Side-chain recognition between a minibinder and an MD-2-related protein

Target, an MD-2-related lipid-recognition domain-containing protein from Valvatida (possibly one domain of it): MNFSMYISTLCLVAAALVYEDASAINIEEYASSSDCSSGGAPLKGSFSLNPTGPNSVWVSIDAHVDEELDSPLKAVVKIQRKVFWWWITMPCVSDYGSCTYQDMCQFLPPAYNGPPGSCPAPLQDLPSCQCPLRTGTYSVKSDIDIPSIKIPSWLISGNYWAQIKLYKNSREVGCNEIYFSV

Starting binder, 72 residues: GKDYFVVVVKDGDTLYVNLQVKDGDSDSEIVESIEFDADELDDVIDEIEDNNFEKIFEYDDDEDGLFIFKLN

The predicted pose of the binder on its target:
Amino acid sequence: MNFSMYISTLCLVAAALVYEDASAINIEEYASSSDCSSGGAPLKGSFSLNPTGPNSVWVSIDAHVDEELDSPLKAVVKIQRKVFWWWITMPCVSDYGSCTYQDMCQFLPPAYNGPPGSCPAPLQDLPSCQCPLRTGTYSVKSDIDIPSIKIPSWLISGNYWAQIKLYKNSREVGCNEIYFSV
Amino acid sequence: GKDYFVVVVKDGDTLYVNLQVKDGDSDSEIVESIEFDADELDDVIDEIEDNNFEKIFEYDDDEDGLFIFKLN
């Protein structure tokens, strides 16, 4: 099992959710997200992407969870491309674009040989690596290798904005948004 | 006022045609979605342009494409 895929899965709800044998996003420059959640949302945090090579990116995630978040955890991703002065929504096509995932917990790393709820290295200090997401502080810093894979041409070079909102039983529990260039 | 956009995505043999509306500073919303066969691309583009939409972005490859139109 490749740890790069697990780290990418923890960031999966960031813009351009295409990893492993599907497509990878070639981030051209540093990008940092902002927390867009409503006051009182139990998940607060941000992440950043820093390109470290032609097929690699440094991912930094800092978040805090104030209440246990269990399956199902719905994720709504919106991706917009700038065309002149307009931000145009990229539709969901074959899991690329503005897609909705009924339970993002399915993208978290599978169980491994260890105590239940424990995390493999280098994630051993996280409160949890599977749902339910336990309360506590989540800090992930890792270099992710993005292998050369086919990217759909309609997610080509450009300026993008992406937002991910998380819901539990129709209640918004977190929101993050990021501007990035490909 | 409202702005209307059509986004056409060609993904293999399928065209995904999406009508979007944007009201001032609000986020754009997809209000209609229709699928066509990819070999109908020229006819779909002609229909869109015949309805007073102007092409504002175009990328077309053998397997993939992205076309964006704005209502004049």
């Amino acid at each position: 099992m490749n740890f790069s895929m697990y780290i990418s899965t923890l960031c999966l709800v960031a813009a351009a959710l295409v990893y492993e044998d599907a497509s990878a996003i070639n981030i051209e420059e540093y990008a940092s997200s902002s927390d867009c959640s409503s006051g009182g949302a139990p998940l607060k945090g941000s992440f950043s992407l820093n390109p470290t090579g032609p097929n690699s990116v440094w991912v930094s995630i800092d978040a805090h969870v104030d209440e246990e978040l269990d399956s199902p955890l719905k994720a709504v991703v919106k991706i917009q491309r700038k065309v002149f002065w307009w931000w145009i929504t990229m539709p969901c096509v074959s899991d690329y674009g503005s897609c909705t995932y009924q339970d993002m917990c399915q993208f978290l790393p599978p169980a491994y040989n260890g105590p239940p709820g424990s995390c493999p290295a280098p994630l051993q200090d996280l409160p949890s690596c599977q749902c339910p997401l336990r309360t506590g502080t989540y800090s992930v810093k890792s270099d992710i290798d993005i292998p050369s894979i086919k990217i759909p041409s309609w997610l080509i070079s450009g300026n993008y904005w992406a937002q991910i909102k998380l819901y539990k039983n129709s209640r918004e529990v977190g929101c993050n948004e990021i501007y990035f260039s490909v | 006022g409202k702005d209307y956009f059509v986004v056409v995505v060609k993904d293999g043999d399928t065209l995904y045609v999406n009508l979007q509306v944007k009201d001032g500073d609000s986020d754009s919303e997809i209000v209609e979605s229709i699928e066509f066969d990819a070999d109908e691309l020229d006819d779909v583009i002609d229909e869109i342009e015949d309805n007073n939409f102007e092409k504002i972005f175009e990328y077309d490859d053998d397997e993939d494409g992205l076309f964006i139109f704005k209502l004049n």

The site comprised a target strand bearing Trp86, Ile88 and Thr89, the following loop with Pro91, Val93 and Ser94, and a second loop with Ser153 and Trp154. The binder covered it with five strands, using mostly hydrophobic side chains and several polar ones. All structures and changes in binding described here came from prediction, not experiment. Each round mutated the parent, meaning the best design so far.

Round 1. p.Tyr16Arg was predicted to weaken affinity greatly. Tyr16, on the binder's second strand, had rested against target Val93, whereas the variant had no reliable pose. A flexible, charged side chain was probably a poor substitute for a ring over this nonpolar spot. The parent was retained.

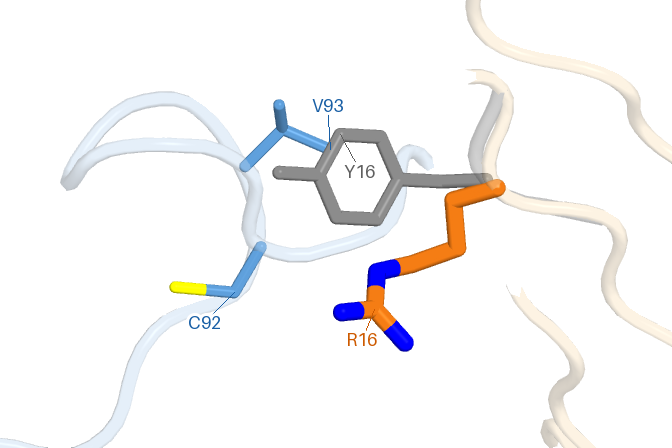
p.Tyr16Arg is overlaid on the parent's pose near target Cys92 and Val93, with the old side chain gray, the new one orange and target residues blue. These views use one predicted model apiece and draw its polar contacts as dashes; the text counts only contacts that most of the models share.

Round 2. Modelling placed p.Ser28Asn with p.Tyr59Ile above the parent. On the binder's third strand, Ser28 had hydrogen-bonded to target Thr89. Asn28 bonded to the backbone of target Trp87 and used its own backbone to engage Lys78 and Thr89. On the fourth strand, Ile59 kept the tyrosine's contact with target Ser153 but lost Ile156. Nearby packing also shifted, with binder Phe57 reaching target Val83. The richer bonding at position 28 may have helped, although this round could not separate the mutations. Both were carried forward.

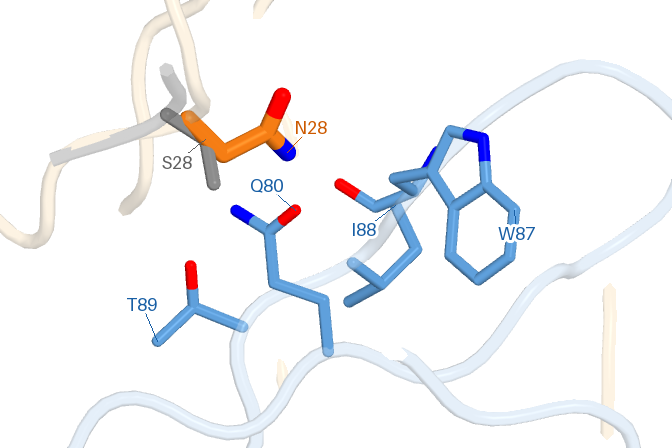
p.Ser28Asn is shown with target Gln80, Trp87, Ile88 and Thr89.

Round 3. With p.Val9Leu, p.Asp11Glu, p.Glu29Ser and p.Ile56Met together, predicted binding dropped sharply. In the parent, Val9 had touched target Pro91, Val93 and Trp154, while Asp11 met Val93 and Ser94. Binder Glu29 had formed a salt bridge with target Lys78, and Ile56 had lain against Val83 and Trp86. No dependable complex emerged, and the loss could not be assigned to any one mutation. All were discarded.

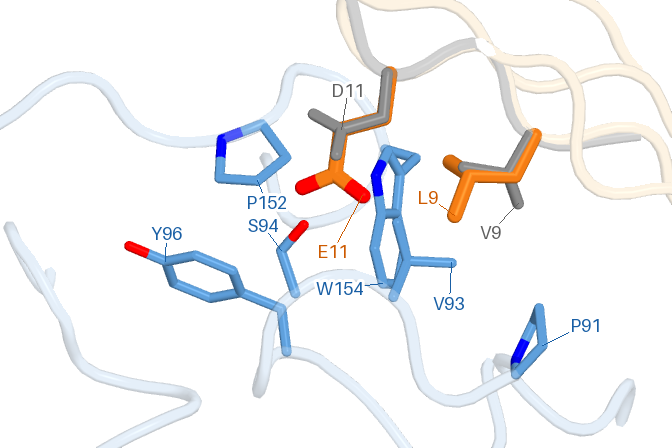
p.Val9Leu and p.Asp11Glu are superimposed on the parent's pose near target Pro91, Val93, Ser94 and Trp154.

Round 4. Against the parent, p.Asp11Glu alone was computed to bind far more weakly. Asp11, on the binder's first strand, had packed against target Val93 and hydrogen-bonded to Ser94; the variant could not be placed with confidence. Glutamate keeps the charge but adds a methylene, suggesting that reach mattered here. This mutation, again discarded, could have sufficed to explain round 3.

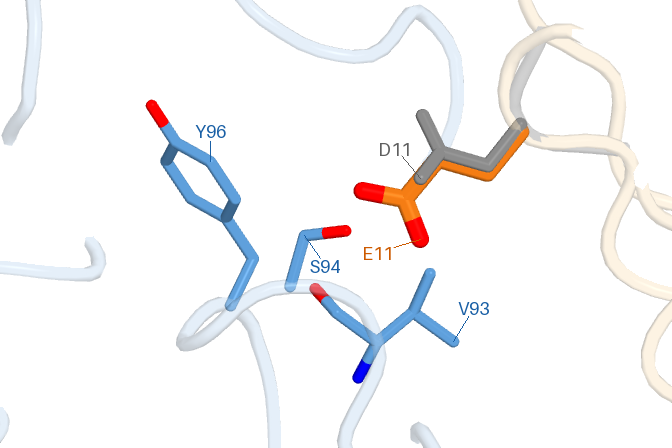
p.Asp11Glu is overlaid on the parent's pose beside target Val93, Ser94 and Tyr96.

Round 5. For p.Ile68Val, the predicted outcome was essentially unchanged affinity. Both side chains, on the binder's fifth strand, touched target Ile88, so a smaller branched residue apparently served as well. A salt bridge between binder Asp27 and target Lys78 disappeared without evident net cost. The parent kept Ile68.

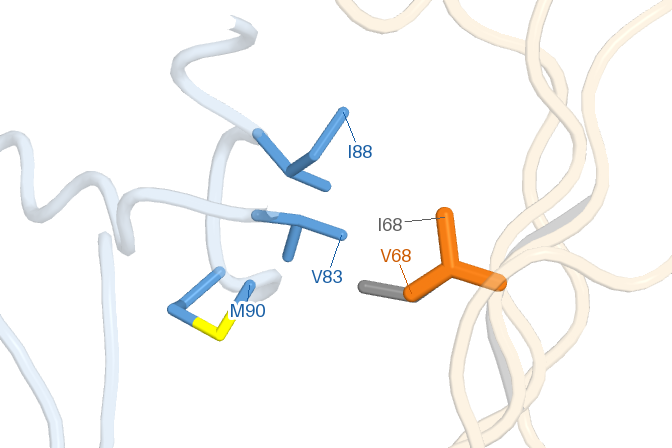
p.Ile68Val is shown among target Val83, Ile88 and Met90.

Round 6. Combining p.Asp11Glu with p.Ile59Phe greatly weakened modelled binding. The parent's Asp11 had engaged target Val93 and Ser94, and its Ile59 had touched Ser153, but the variant's position was uncertain. Since Glu11 had been so costly alone, little could be inferred about Phe59. Neither was kept.

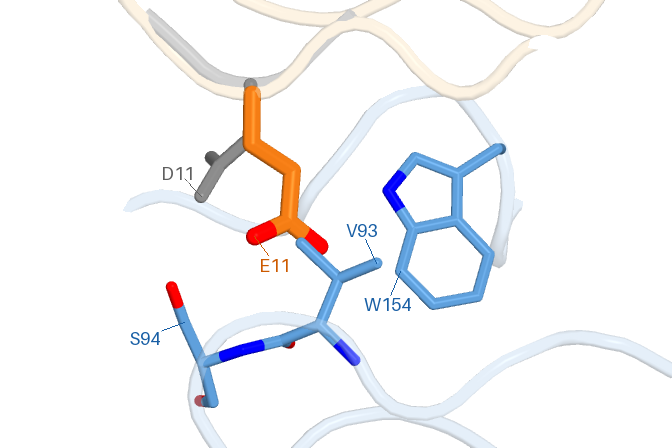
p.Asp11Glu is laid over the parent's pose near target Val93, Ser94 and Trp154.

Round 7. p.Leu66Tyr was expected to reduce affinity severely. Leu66, on the binder's fifth strand, had packed against target Trp154, and the tyrosine variant yielded no trustworthy pose. A rigid ring with a hydroxyl may have fitted poorly where a compact aliphatic group had sat. Leucine stayed.

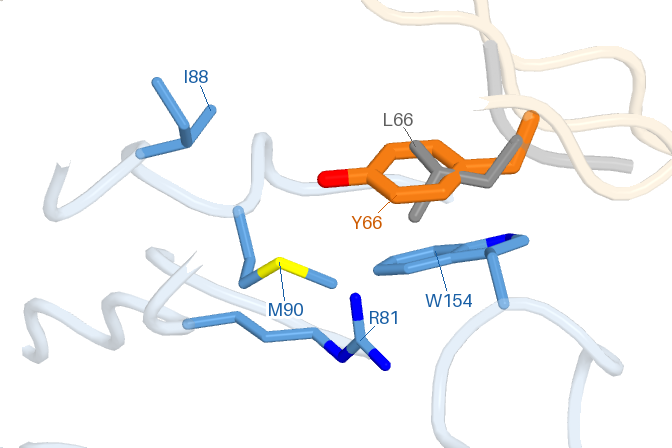
p.Leu66Tyr is shown with target Arg81, Ile88, Met90 and Trp154.

Round 8. The prediction put p.Glu47Ala ahead of the parent. Neither residue, in the binder's helix, made lasting contact with the target, so contacts did not explain the gain. Alanine favors helices and removed a charge from a very acidic binder, either of which might have contributed. The variant became the parent.

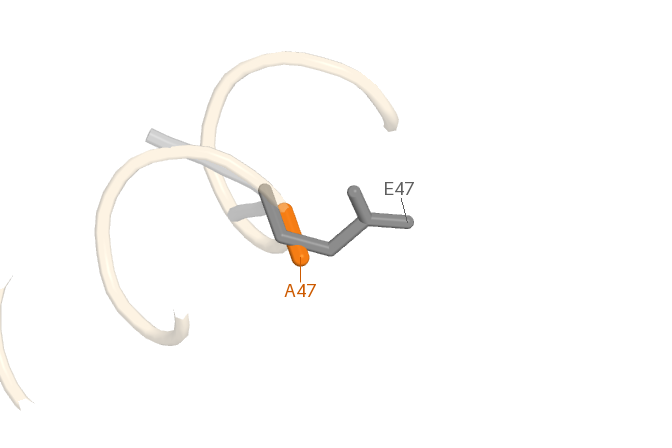
p.Glu47Ala is shown with no target residue close enough to draw.

Round 9. Given p.Leu66Phe and p.Ile68Leu, computed binding fell steeply. These fifth-strand positions had contacted target Trp154 and Ile88, respectively, and the variant had no well-defined pose. The result agreed with round 7 in suggesting that rings suited position 66 poorly, though altered branching at 68 could also have mattered. Both were dropped.

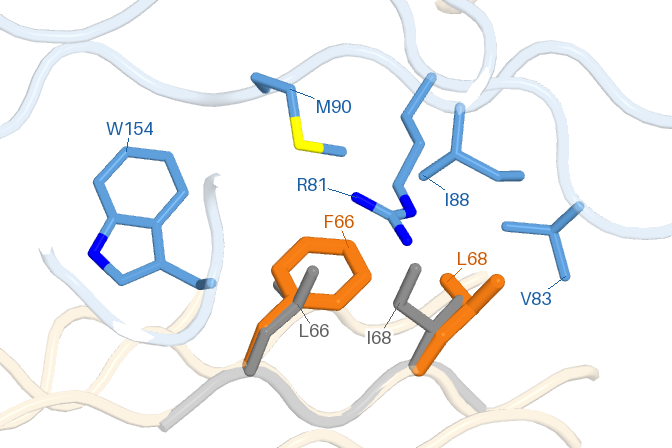
p.Leu66Phe and p.Ile68Leu are superimposed on the parent's pose near target Val83, Ile88, Met90 and Trp154.

Round 10. Relative to the parent, p.Ile59Phe gave much weaker predicted binding. Binder Ile59 had only grazed target Arg81, Ser153 and Trp154, yet its replacement left no credible pose. Bulk alone was an unconvincing reason, because the starting design had accommodated tyrosine here. The contacts left the loss unexplained, and isoleucine remained.

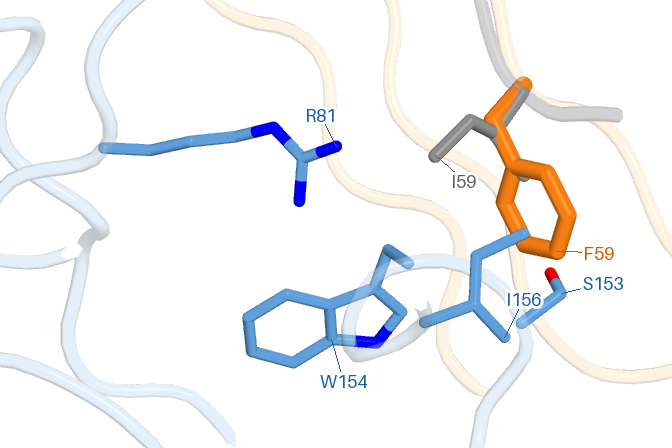
p.Ile59Phe is overlaid on the parent's pose beside target Arg81, Ser153, Trp154 and Ile156.

Round 11. For p.Tyr16Trp, the prediction was a loss of affinity. Binder Trp16 still lay against target Val93, as tyrosine had, so no missing contact accounted for it. Together with the larger penalty for arginine, this suggested that an aromatic ring suited the spot and that tyrosine's shape fitted better. The parent stood.

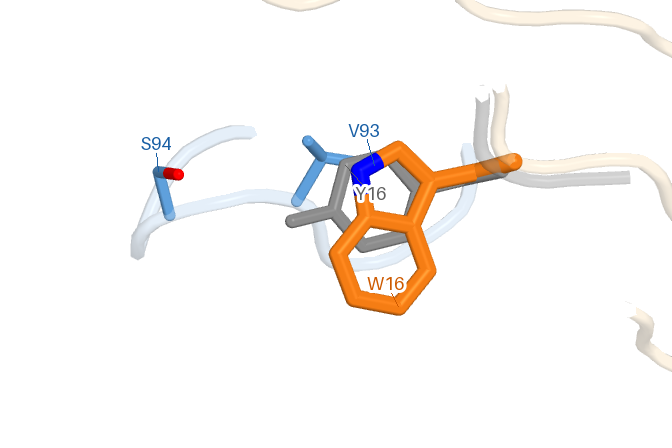
p.Tyr16Trp is shown next to target Val93 and Ser94.

Round 12. The reversion p.Asn28Ser weakened computed binding. Binder Asn28 had bonded to the backbone of target Trp87 and, through its own backbone, to Thr89. Serine retained only a hydrogen bond to Thr89. This isolated change supported a contribution from asparagine in round 2, probably through better engagement of the target strand. Asn28 was kept.

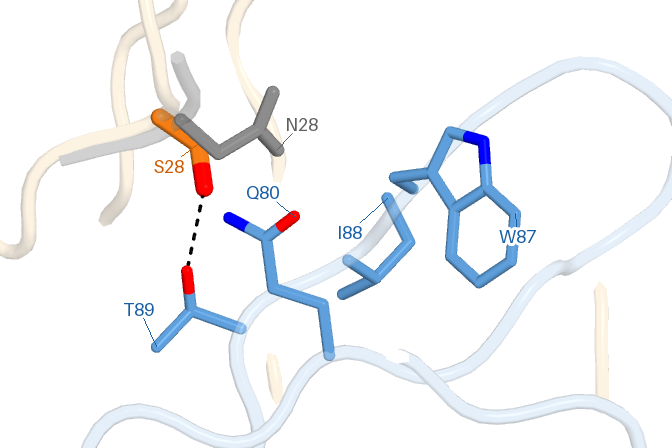
p.Asn28Ser is shown with target Gln80, Trp87, Ile88 and Thr89.

Round 13. p.Glu32Lys was predicted to improve affinity. Although it lay on the binder's third strand, position 32 had no persistent target contact before or after. As in round 8, the acidic binder became less negative, but any benefit through overall charge or folding remained conjecture. The mutation was carried forward.

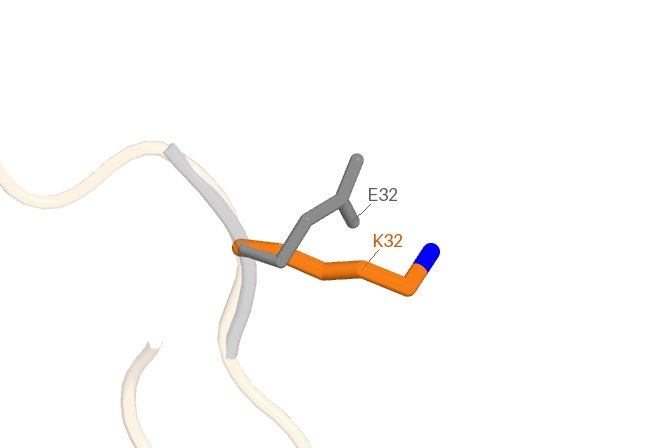
p.Glu32Lys is shown with no target residue within drawing range.

Round 14. Modelling placed p.Glu29Phe below the parent. Binder Glu29, on the same strand, had formed a salt bridge with target Lys78, while phenylalanine found no stable partner. Losing the charge pair was the likely cost, which showed why removing acids could not be a general rule. Glutamate was retained.

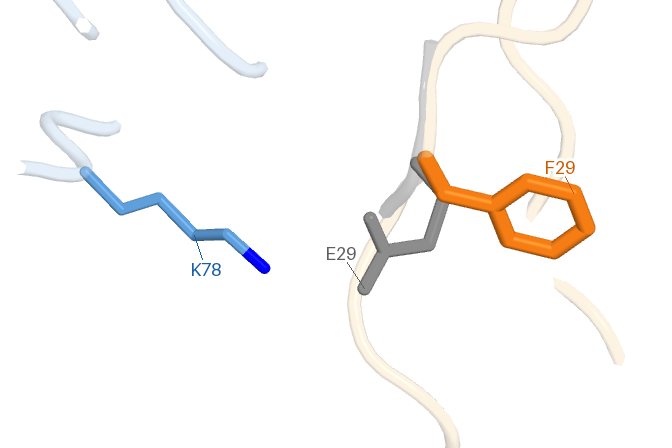
p.Glu29Phe is shown beside target Lys78.

Round 15. With p.Gln20Asn, p.Ser26Lys, p.Asn28Asp and p.Asn72Gln, predicted binding rose. In a binder loop, Ser26 had lacked a steady partner. Lys26 packed against target Trp87, Trp161 and Tyr179, hydrogen-bonded to Tyr179, and bonded through its backbone to Lys78 and Gln80. Lysine's long chain and terminal charge are well suited to aromatic surfaces.

Binder Asp28 gave up the bonds to target Lys78 and Trp87, but touched Ile88 and bonded to Thr89, including its backbone. Binder Asn20 preserved glutamine's bond to that backbone while losing its packing, and position 72 stayed out of contact. Elsewhere, binder Lys22 gained target Trp86 and the Trp87 backbone, Leu66 gained Met90, and Asp27 lost its bridge to Lys78. The broader interface plausibly explained the gain, but no mutation was tested alone. All were carried forward.

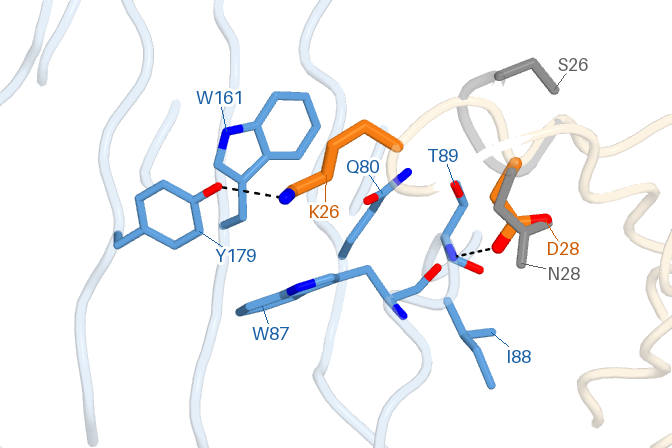
p.Asn28Asp and p.Ser26Lys are shown with target Gln80, Trp87, Ile88, Thr89, Trp161 and Tyr179.

Round 16. Compared with the parent, the combination of p.Phe5Leu, p.Asn20Val, p.Lys22Tyr and p.Lys26Tyr was far weaker in the prediction. Binder Phe5 had covered target Trp86 and Ile88, Asn20 had bonded to the Thr89 backbone, and both lysines had lain against aromatic rings. Valine lacks a hydrogen-bonding side chain, and tyrosine lacks lysine's charge and flexibility. Without a reliable pose or separate tests, the cause remained unresolved. The parent was retained.

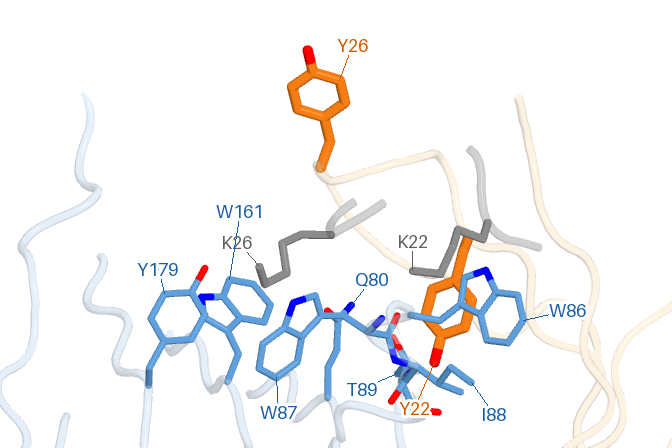
p.Lys26Tyr and p.Lys22Tyr are overlaid on the parent's pose near target Trp86, Trp87, Trp161 and Tyr179.

The best design was that of round 15, with a confidently modelled interface and far better predicted binding than the start. It carried p.Gln20Asn, p.Ser26Lys, p.Ser28Asp, p.Glu32Lys, p.Glu47Ala, p.Tyr59Ile and p.Asn72Gln.

Final binder: GKDYFVVVVKDGDTLYVNLNVKDGDKDDEIVKSIEFDADELDDVIDAIEDNNFEKIFEIDDDEDGLFIFKLQ

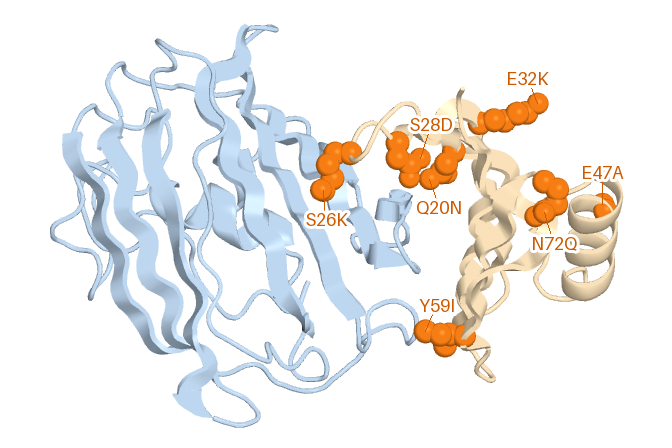
The whole final complex is shown with the target pale blue, the binder pale orange and side chains differing from the start as orange spheres.

The predictions favored closely fitted hydrophobic contacts: binder Phe5, Ile56 and Ile68 (or valine) over the target's Val83, Trp86 and Ile88 patch; Val9, Ile30 and Tyr16 over Pro91 and Val93; and Leu66 against Met90 and Trp154. Among polar contacts, they favored a short acid at binder position 11 for target Ser94, glutamate at 29 for Lys78, and asparagine or aspartate at 28 along the target strand. Binder Asn20, Lys22 and Lys26 extended that network, although their individual worth was untested. Away from the interface, Ala47 and Lys32 were preferred for uncertain reasons. The predictions argued against glutamate at binder position 11, arginine or tryptophan at 16, serine at 28, phenylalanine at 29 or 59, and tyrosine, or possibly any ring, at 66.